An arginine stands out from a helix of RstC, a protein from Vibrio, placing a positive charge beside a patch of glycine, phenylalanine and isoleucine. This surface was the target for a series of variants of a 120-residue nanobody. All structures and effects on binding described here were computed, and none was measured.

RstC sequence: MTVKEYTLSDAEAKLDTIASISLFLSTGNCPREIAFNLQDHMQDEIENLQGILGFMRIYPQIKAQELEHASDS

Starting nanobody sequence: EVQLVESGGGLVQPGGSLRLSCAASGFTISDYAMHWVRQAPGKGLEWIGRIDDGGGAYYAPSLKSLVTISRDNSKNTLYLQMNSLRAEDTATYYCVREDEDEYGGIEFHWGQGTTVTVSS

Structure prediction before any mutation:
């Protein structure tokens, strides 16, 4: 069981999805129920992107702490 | 002196819920971004989430549906609510204060941790 490590590529994928949904909705001819579901999906991907960026902010410290704990020799 | 003291850990059954606390002293908790990080036995550190000084909270995507970070400024205390607990949530949980030094560098202060065991 491995700890998930988020990467720049993970962030880029989320941004690409958000941008695609935003562009599609801006073209305007989408039934209301489908547009509502797409807005929900976009909000979920924004939250995921924010989490990935938060991870990347602390990641160097996490690695520094792991090296300090692992250096028992 | 800056101190972070986690509490609320213990034994909990799978599917249960638990709220961890982090009592802050020596600083005002709402002035800093705060993190929760955990370490399962024999595993690396896993970041859970961050709450910024304005109260916006963000989480690791794999955990965001299971956890909530909040704070009570009147008690100077940070919280981690965990739901639908599983055996893989067994870990020591740390609260971490994010600092910014004069030169724009980022430093962190860690608590001592509180241990959660999820077992039937």
């Amino acid at each position: 069981m491995t700890v998930k490590e988020y990467t720049l590529s993970d962030a880029e994928a989320k941004l690409d999805t958000i941008a695609s949904i935003s562009l599609f909705l801006s073209t305007g001819n989408c039934p209301r129920e489908i547009a509502f579901n797409l807005q929900d999906h976009m909000q979920d991907e924004i939250e995921n992107l924010q989490g990935i960026l938060g991870f990347m902010r602390i990641y160097p410290q996490i690695k520094a702490q792991e090296l300090e704990h692992a250096s028992d020799s | 002196e800056v101190q972070l003291v986690e509490s609320g850990g213990g034994l909990v059954q799978p599917g249960g819920s638990l709220r961890l606390s982090c009592a802050a002293s020596g600083f005002t908790i709402s002035d800093y971004a705060m993190h929760w990080v955990r370490q399962a036995p024999g595993k690396g550190l896993e970041w859970i989430g961050r709450i910024d000084d304005g109260g916006g909270a963000y989480y690791a995507p794999s955990l965001k549906s299971l956890v909530t970070i909040s704070r009570d400024n009147s008690k100077n205390t940070l919280y981690l609510q965990m739901n639908s607990l599983r055996a893989e949530d067994t870990a020591t949980y740390y609260c971490v204060r994010e600092d910014e030094d004069e030169y724009g560098g980022i430093e962190f202060h860690w608590g001592q941790g509180t241990t959660v065991t999820v077992s039937s």

Residues are numbered sequentially along each chain, without an antibody numbering scheme. In the starting model, the nanobody's framework supplied much of the interface. Its Trp47 lay across target Gly51, Gly54, Phe55 and Ile58, while its Leu45 met target Ile62, Gln65 and Glu66. From the binder's loops, His35 in CDR1 and Phe108 in CDR3 converged on target Ile58. The target's arginine, Arg57, had the binder's Arg50, Glu98 and Ile106 around it. This nanobody was the initial working design.

Trial 1 made the changes G56D/D99T, and the variant ranked better. Neither binder position, 56 in CDR2 or 99 in CDR3, held a lasting contact with RstC before or after, although binder Val96 now rested against target Ile58. An indirect effect on loop shape is possible, but the contacts did not reveal which change mattered. Both entered the working design.

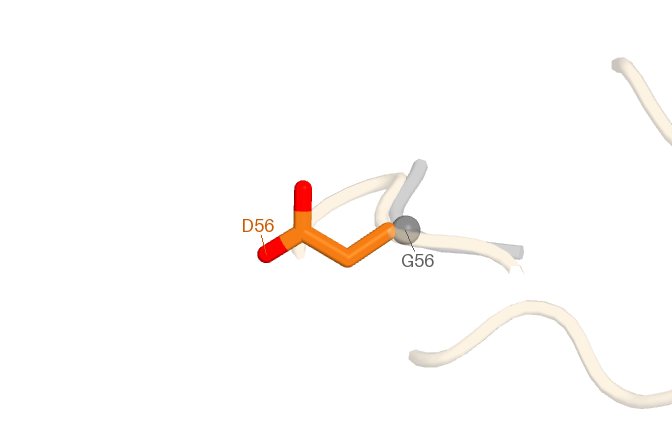
The binder's G56D change, with no target residue near enough to draw; close-ups show the old side chain in gray, the new one in orange and target residues in blue. Throughout, dashed lines are the polar contacts of just the one model drawn; some don't hold up in repeat predictions, and the text doesn't count them.

Trial 2, Y59Q, was predicted to impair binding severely. Binder Tyr59, in CDR2, had only grazed target Gly51, yet with glutamine there the nanobody could not be placed reliably. So slight a contact does not explain the loss, and the ring may instead have supported the binder's own structure. Tyrosine was kept.

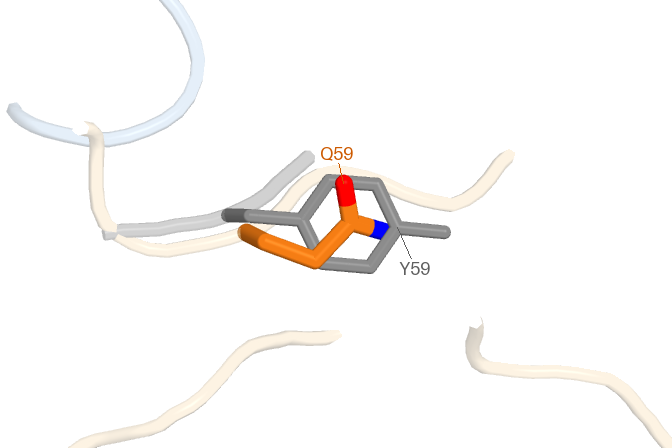
The binder's Y59Q change, with no target residue close enough to appear.

In trial 3, Y58L/Y59D ranked worse and was set aside. In CDR2, Leu58 preserved the tyrosine's contact with target Gln50 and added target Gly51, which Asp59, like Tyr59, merely brushed. The pose shifted, however. Binder Trp47 left target Gly51 and gained target Ile62, and the backbone hydrogen bond of binder Leu45 moved from target Glu66 to target Tyr59. Local packing had survived while the wider interface rearranged.

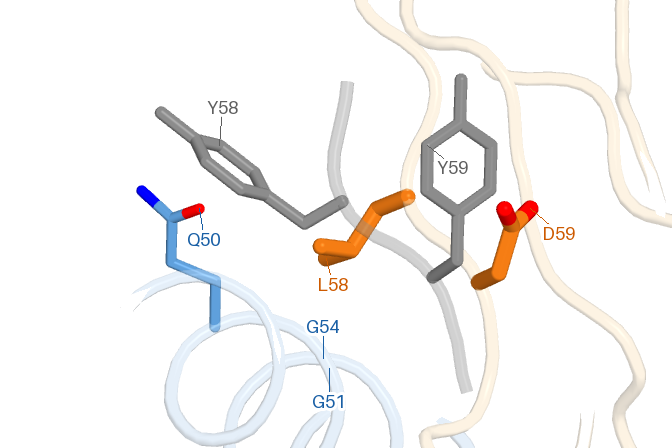
The binder's Y58L/Y59D changes beside target Gln50, Gly51 and Gly54.

Trial 4 combined H35F/I106Q and was far less likely to bind, by the model. Binder His35 had leaned on target Ile58, and binder Ile106 had lightly touched target Arg57; the variant had no dependable pose. Phenylalanine is larger than histidine and lacks its hydrogen-bonding nitrogens, so it may have fitted poorly, but the pair did not separate the two effects. Neither change was retained.

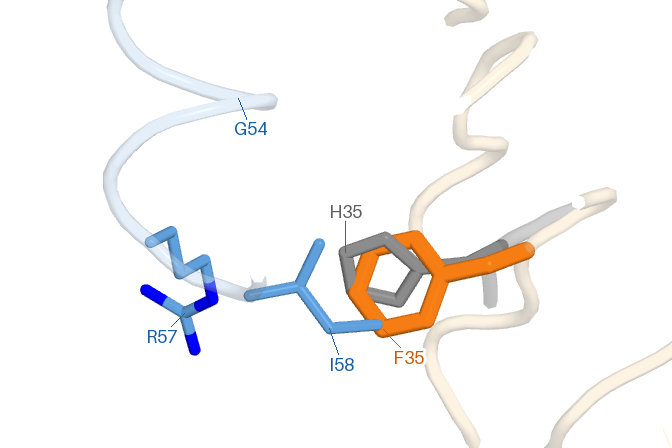
The binder's H35F change with target Gly54, Arg57 and Ile58.

The changes in trial 5, R50D/Y58H, were predicted to improve binding. Binder Arg50 in CDR2 had pressed against target Arg57, bringing like charges together. The shorter, negative Asp50 just reached target Gly54, while binder His58 maintained the packing against target Gln50. Elsewhere, binder Glu98 gained packing on target Arg57, and binder Val96 lost its contact with target Ile58. Asp50 formed no salt bridge, so relief of repulsion is a plausible explanation, though the histidine may have contributed. Both changes were carried forward.

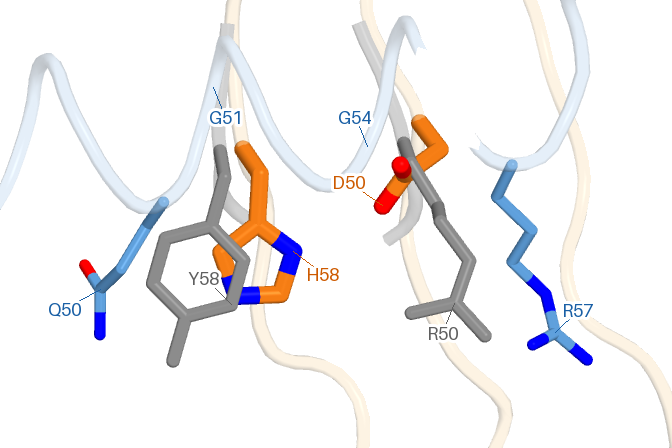
The binder's R50D/Y58H changes with target Gln50, Gly51, Gly54 and Arg57.

Trial 6 introduced I106L alone and ranked better. At this CDR3 position, isoleucine had only skimmed target Arg57, whereas leucine packed against it. The two side chains are isomers, but leucine branches one carbon farther from the backbone, which may have suited the hydrocarbon stem of the arginine. Leu106 joined the working design.

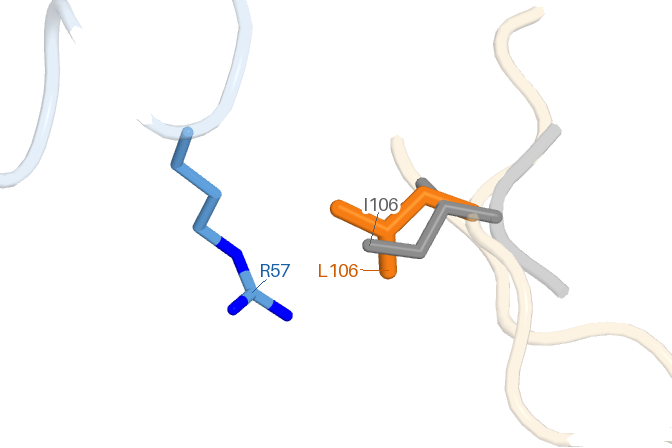
The binder's I106L change next to target Arg57.

With H35I/F108T, trial 7 ranked far worse and was dropped. Binder His35 and Phe108 had both contacted target Ile58, and the phenylalanine had also covered target Gln61. Replacing both rings with side chains branched close to the backbone left no credible pose. The fit around target Ile58 was probably disrupted, through either change or both.

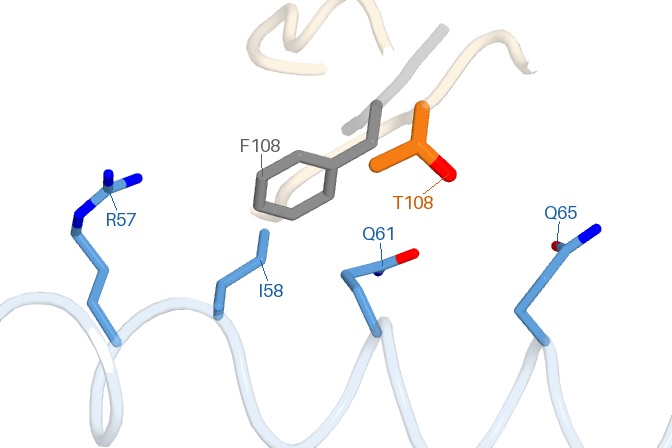
The binder's F108T change with target Arg57, Ile58, Gln61 and Gln65.

Trial 8, H58Q, left predicted binding about the same. Glutamine lay against target Gln50 as histidine had, and binder Pro61 picked up a contact with target Gly51. This CDR2 position evidently did not require a ring, since another neutral, polar side chain of similar reach served. The working design kept His58.

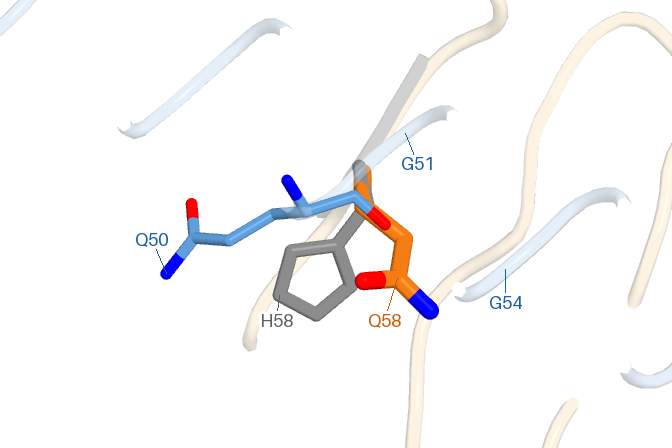
The binder's H58Q change beside target Gln50, Gly51 and Gly54.

Trial 9 altered CDR3 with E98R/F108N, which was predicted to impair binding greatly. Binder Glu98 had formed a salt bridge with target Arg57; arginine gave that up and lay on target Ile58 instead. Binder Asn108 still met target Gln61 but no longer reached target Ile58, and binder Trp110 lost its hold on target Gln61. Charge reversal and the loss of aromatic packing were both plausible costs, and the pair was rejected.

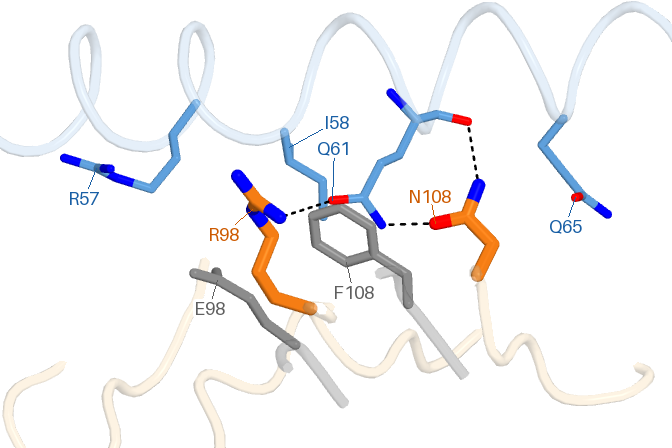
The binder's E98R/F108N changes with target Arg57, Ile58, Gln61 and Gln65.

In trial 10, H35M made the nanobody far less likely to bind, by the model. The CDR1 histidine had packed against target Ile58, and with methionine no trustworthy complex emerged. A flexible, nonpolar side chain might seem a natural partner for isoleucine, so the result suggests that histidine's flat shape or polar nitrogens mattered. His35 stayed.

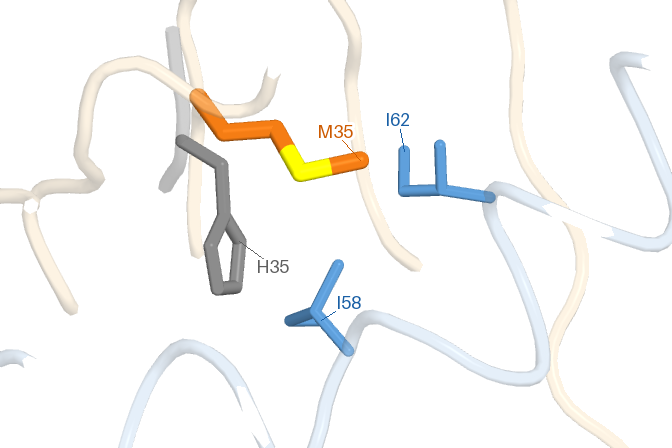
The binder's H35M change near target Ile58 and Ile62.

Trial 11 paired H58L/F108Q and ranked far worse. The binder's His58 had contacted target Gln50, and its Phe108 target Ile58 and Gln61, but the variant's placement was too uncertain to assign new contacts. Glutamine would offer the target's isoleucine much less nonpolar surface than a phenyl ring, although Leu58 may have shared the blame. Both changes were discarded.

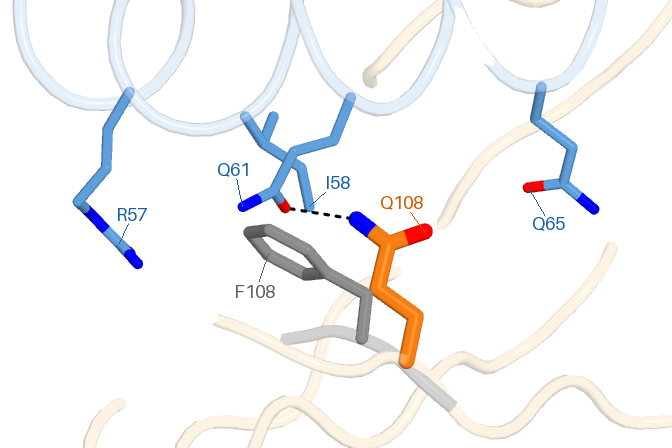
The binder's F108Q change with target Arg57, Ile58, Gln61 and Gln65.

For trial 12, Y59Q/F108R, the prediction was a large impairment of binding. Binder Tyr59 had sat at the fringe of target Gly51, and binder Phe108 against target Ile58 and Gln61; without them the model found no convincing arrangement. Because Y59Q had been very damaging alone, this trial said little about arginine at position 108. The working design was unchanged.

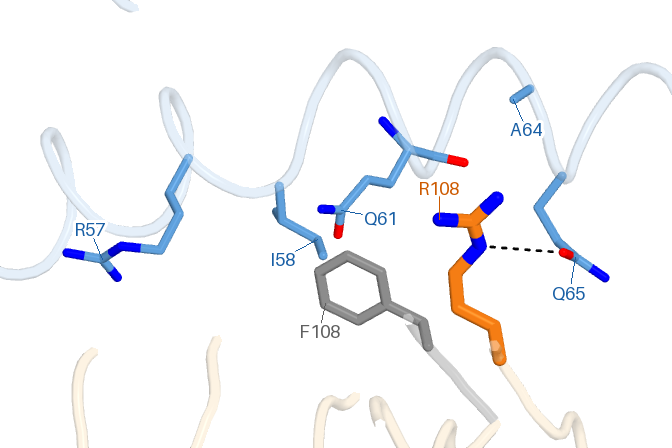
The binder's F108R change with target Arg57, Ile58, Gln61, Ala64 and Gln65.

The H58E/L106Q variant of trial 13 ranked far worse and was not kept. Binder Glu58 traded firm packing on target Gln50 for glancing contacts with target Gln50, Gly54 and Arg57. Binder Gln106 left target Arg57 and scarcely reached target Gln61. Although binder Asp50 gained a salt bridge to the arginine, binder Leu45 lost its packing on target Gln65 and its hydrogen bond to target Glu66, and binder Trp47 lost target Gly51. The new ion pair apparently could not offset the looser fit.

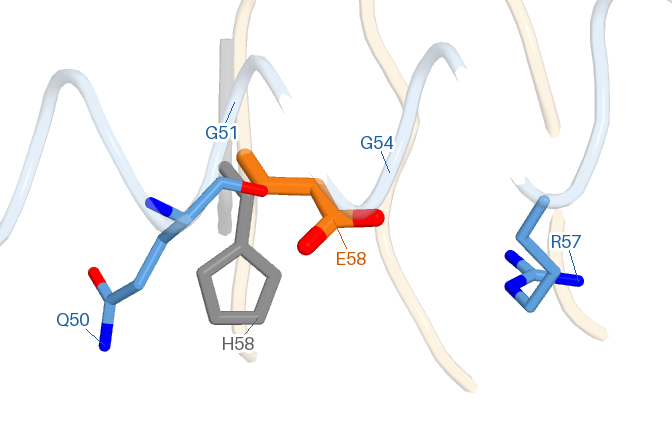
The binder's H58E change with target Gln50, Gly51, Gly54 and Arg57.

Trial 14, Y59L/L106M, was about as likely to bind as the working design, by the model. Binder Leu59 brushed target Gly51 as tyrosine had, binder Met106 touched target Arg57 more lightly than leucine, and binder Val37 gained target Ile62. Set beside the glutamine and aspartate variants, this suggested that position 59 needed nonpolar bulk more than tyrosine specifically. Neither change was adopted.

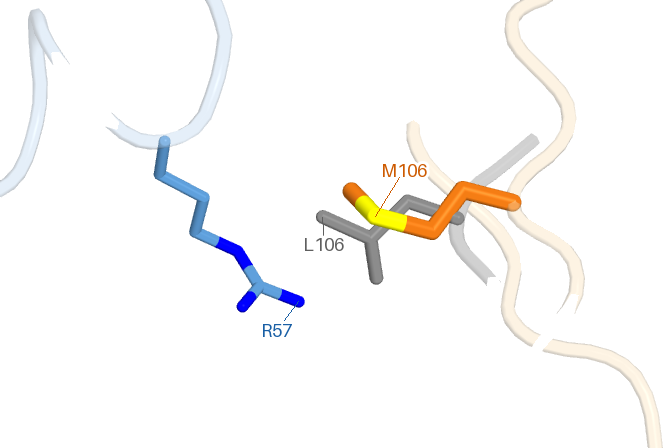
The binder's L106M change next to target Arg57.

In trial 15, H35V/E98W was predicted to impair binding sharply. The changes removed the binder histidine that met target Ile58 and the carboxylate that paired with target Arg57, and no reliable pose remained. Tryptophan is bulky and cannot form a salt bridge, but its effect could not be separated from that of the valine. Both were left behind.

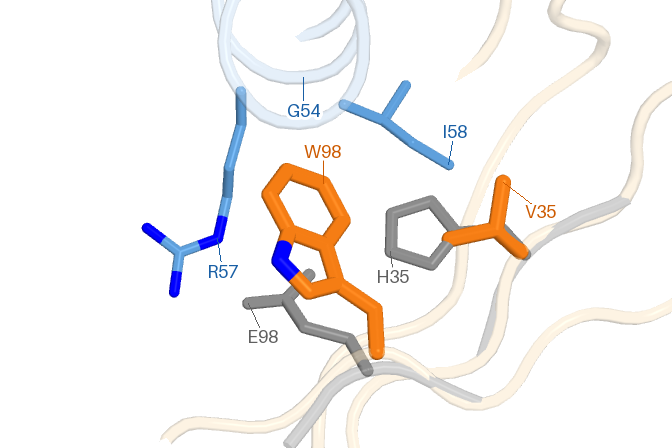
The binder's H35V/E98W changes laid onto the earlier design's pose, with target Gly54, Arg57 and Ile58.

Trial 16 brought in D50N/L106D and ranked about level with the working design, which was retained. Binder Asn50 grazed target Gly54 just as aspartate had, while binder Asp106 lost the leucine's packing on target Arg57 and made no stable contact. Thus neither the charge at 50 nor the packing at 106 was indispensable in this pairing. Moving the negative charge between the two positions may have compensated, but the contacts did not show it.

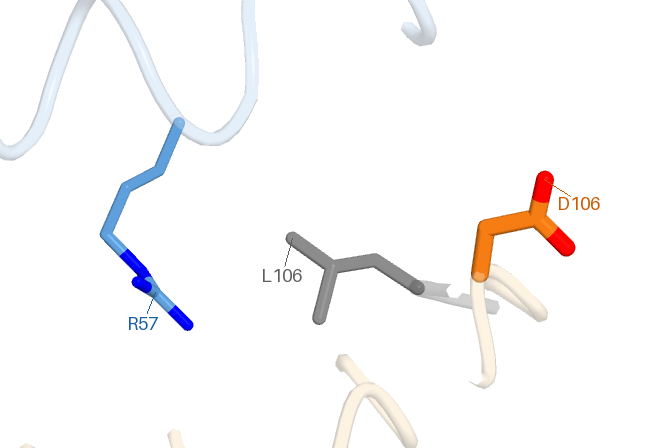
The binder's L106D change with target Arg57.

On its own in trial 17, H35V ranked far worse. The smaller valine lost the histidine's contact with target Ile58 and only just met target Ile62. The pose shifted: binder Leu45 lost its packing on target Gln65 and its hydrogen bond to target Glu66, and binder Trp110 parted from target Gln61. New contacts, including a hydrogen bond from binder Gln39 to target Glu66, did not make up the difference. Histidine was kept, and appeared to help seat the framework.

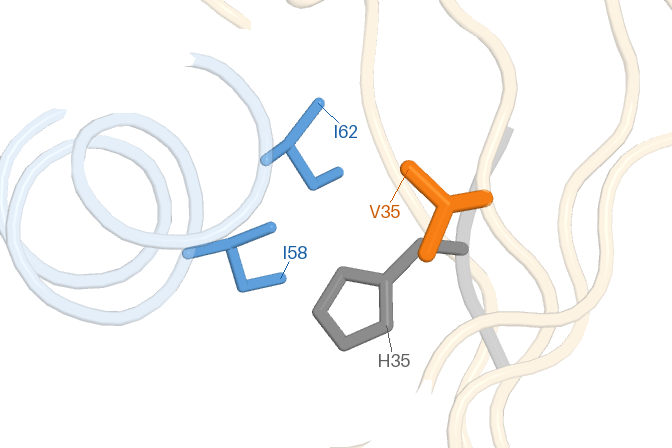
The binder's H35V change near target Ile58 and Ile62.

Trial 18, D56S/E107S, made no appreciable difference to predicted binding. Neither the CDR2 aspartate nor the CDR3 glutamate had engaged RstC consistently, and the serines did not either. These binder charges seemed dispensable, but their removal offered no advantage and was not carried forward.

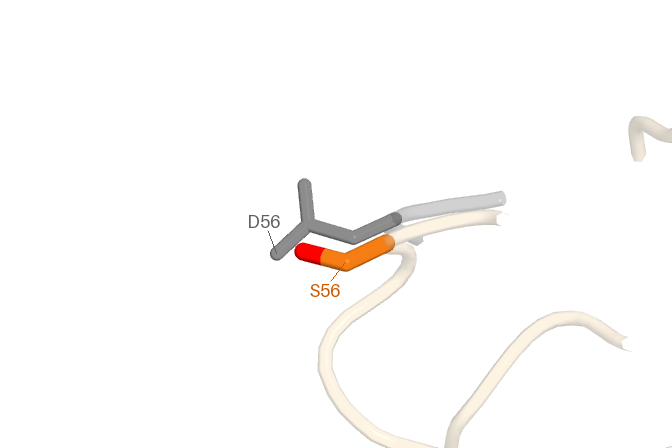
The binder's D56S change, with no target residue near enough to show.

With D50R/H58D, trial 19 was less likely to bind, by the model, and was set aside. Binder Arg50 again lay against target Arg57, restoring the close approach of positive charges, while binder Asp58 preserved the contact with target Gln50. This agreed with the repulsion inferred in trial 5, although position 58 had again changed at the same time.

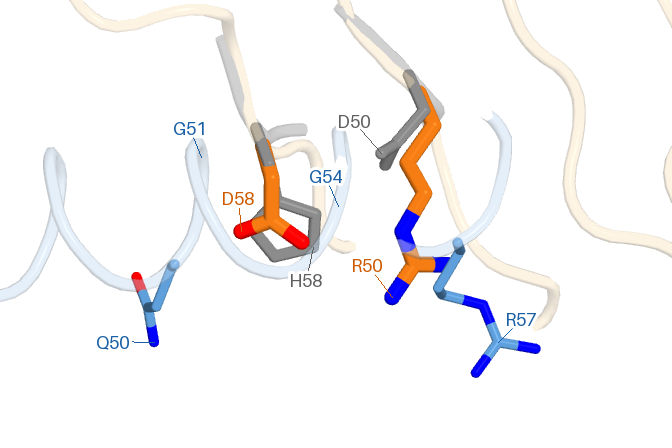
The binder's D50R/H58D changes with target Gln50, Gly51, Gly54 and Arg57.

The best design overall was the one reached in trial 6, carrying R50D/G56D/Y58H/D99T/I106L. It ranked far better than the start, and its interface was predicted with moderate confidence.

Final nanobody sequence: EVQLVESGGGLVQPGGSLRLSCAASGFTISDYAMHWVRQAPGKGLEWIGDIDDGGDAHYAPSLKSLVTISRDNSKNTLYLQMNSLRAEDTATYYCVRETEDEYGGLEFHWGQGTTVTVSS

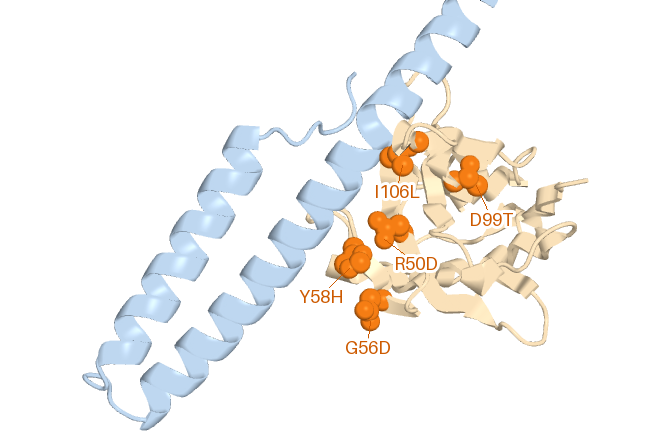
The whole final complex, with RstC in pale blue, the nanobody in pale orange and the side chains that differ from the start as orange spheres.

Against RstC, the predictions favored a binder that laid a broad framework surface along the target helix. The binder's Trp47 covered the patch around target Gly54 and Phe55, where glycines leave room for a large ring, and its Leu45 and Trp110 met the stretch from target Gln61 to Glu66. At the other end, binder Pro61 and Ser62 engaged target Tyr6, and binder Lys64 formed a salt bridge with target Asp44. These positions were never varied, so their importance is inferred from contacts alone.

In the binder's loops, the clearest predicted preference was for histidine at 35, against target Ile58, where both methionine and valine were very costly. The predictions also favored phenylalanine at 108, over target Ile58 and Gln61, and glutamate at 98, paired with target Arg57, although these were only ever changed alongside other positions. Leucine was preferred to isoleucine at 106, with methionine or aspartate tolerated in particular pairs. Position 58 suited a neutral, polar histidine or glutamine, and position 59 a bulky tyrosine or leucine. The features to avoid, by the model, were nonpolar replacements at 35, glutamine or aspartate at 59, loss of the ring at 108, and a positive charge at 50 or 98 facing the target's arginine.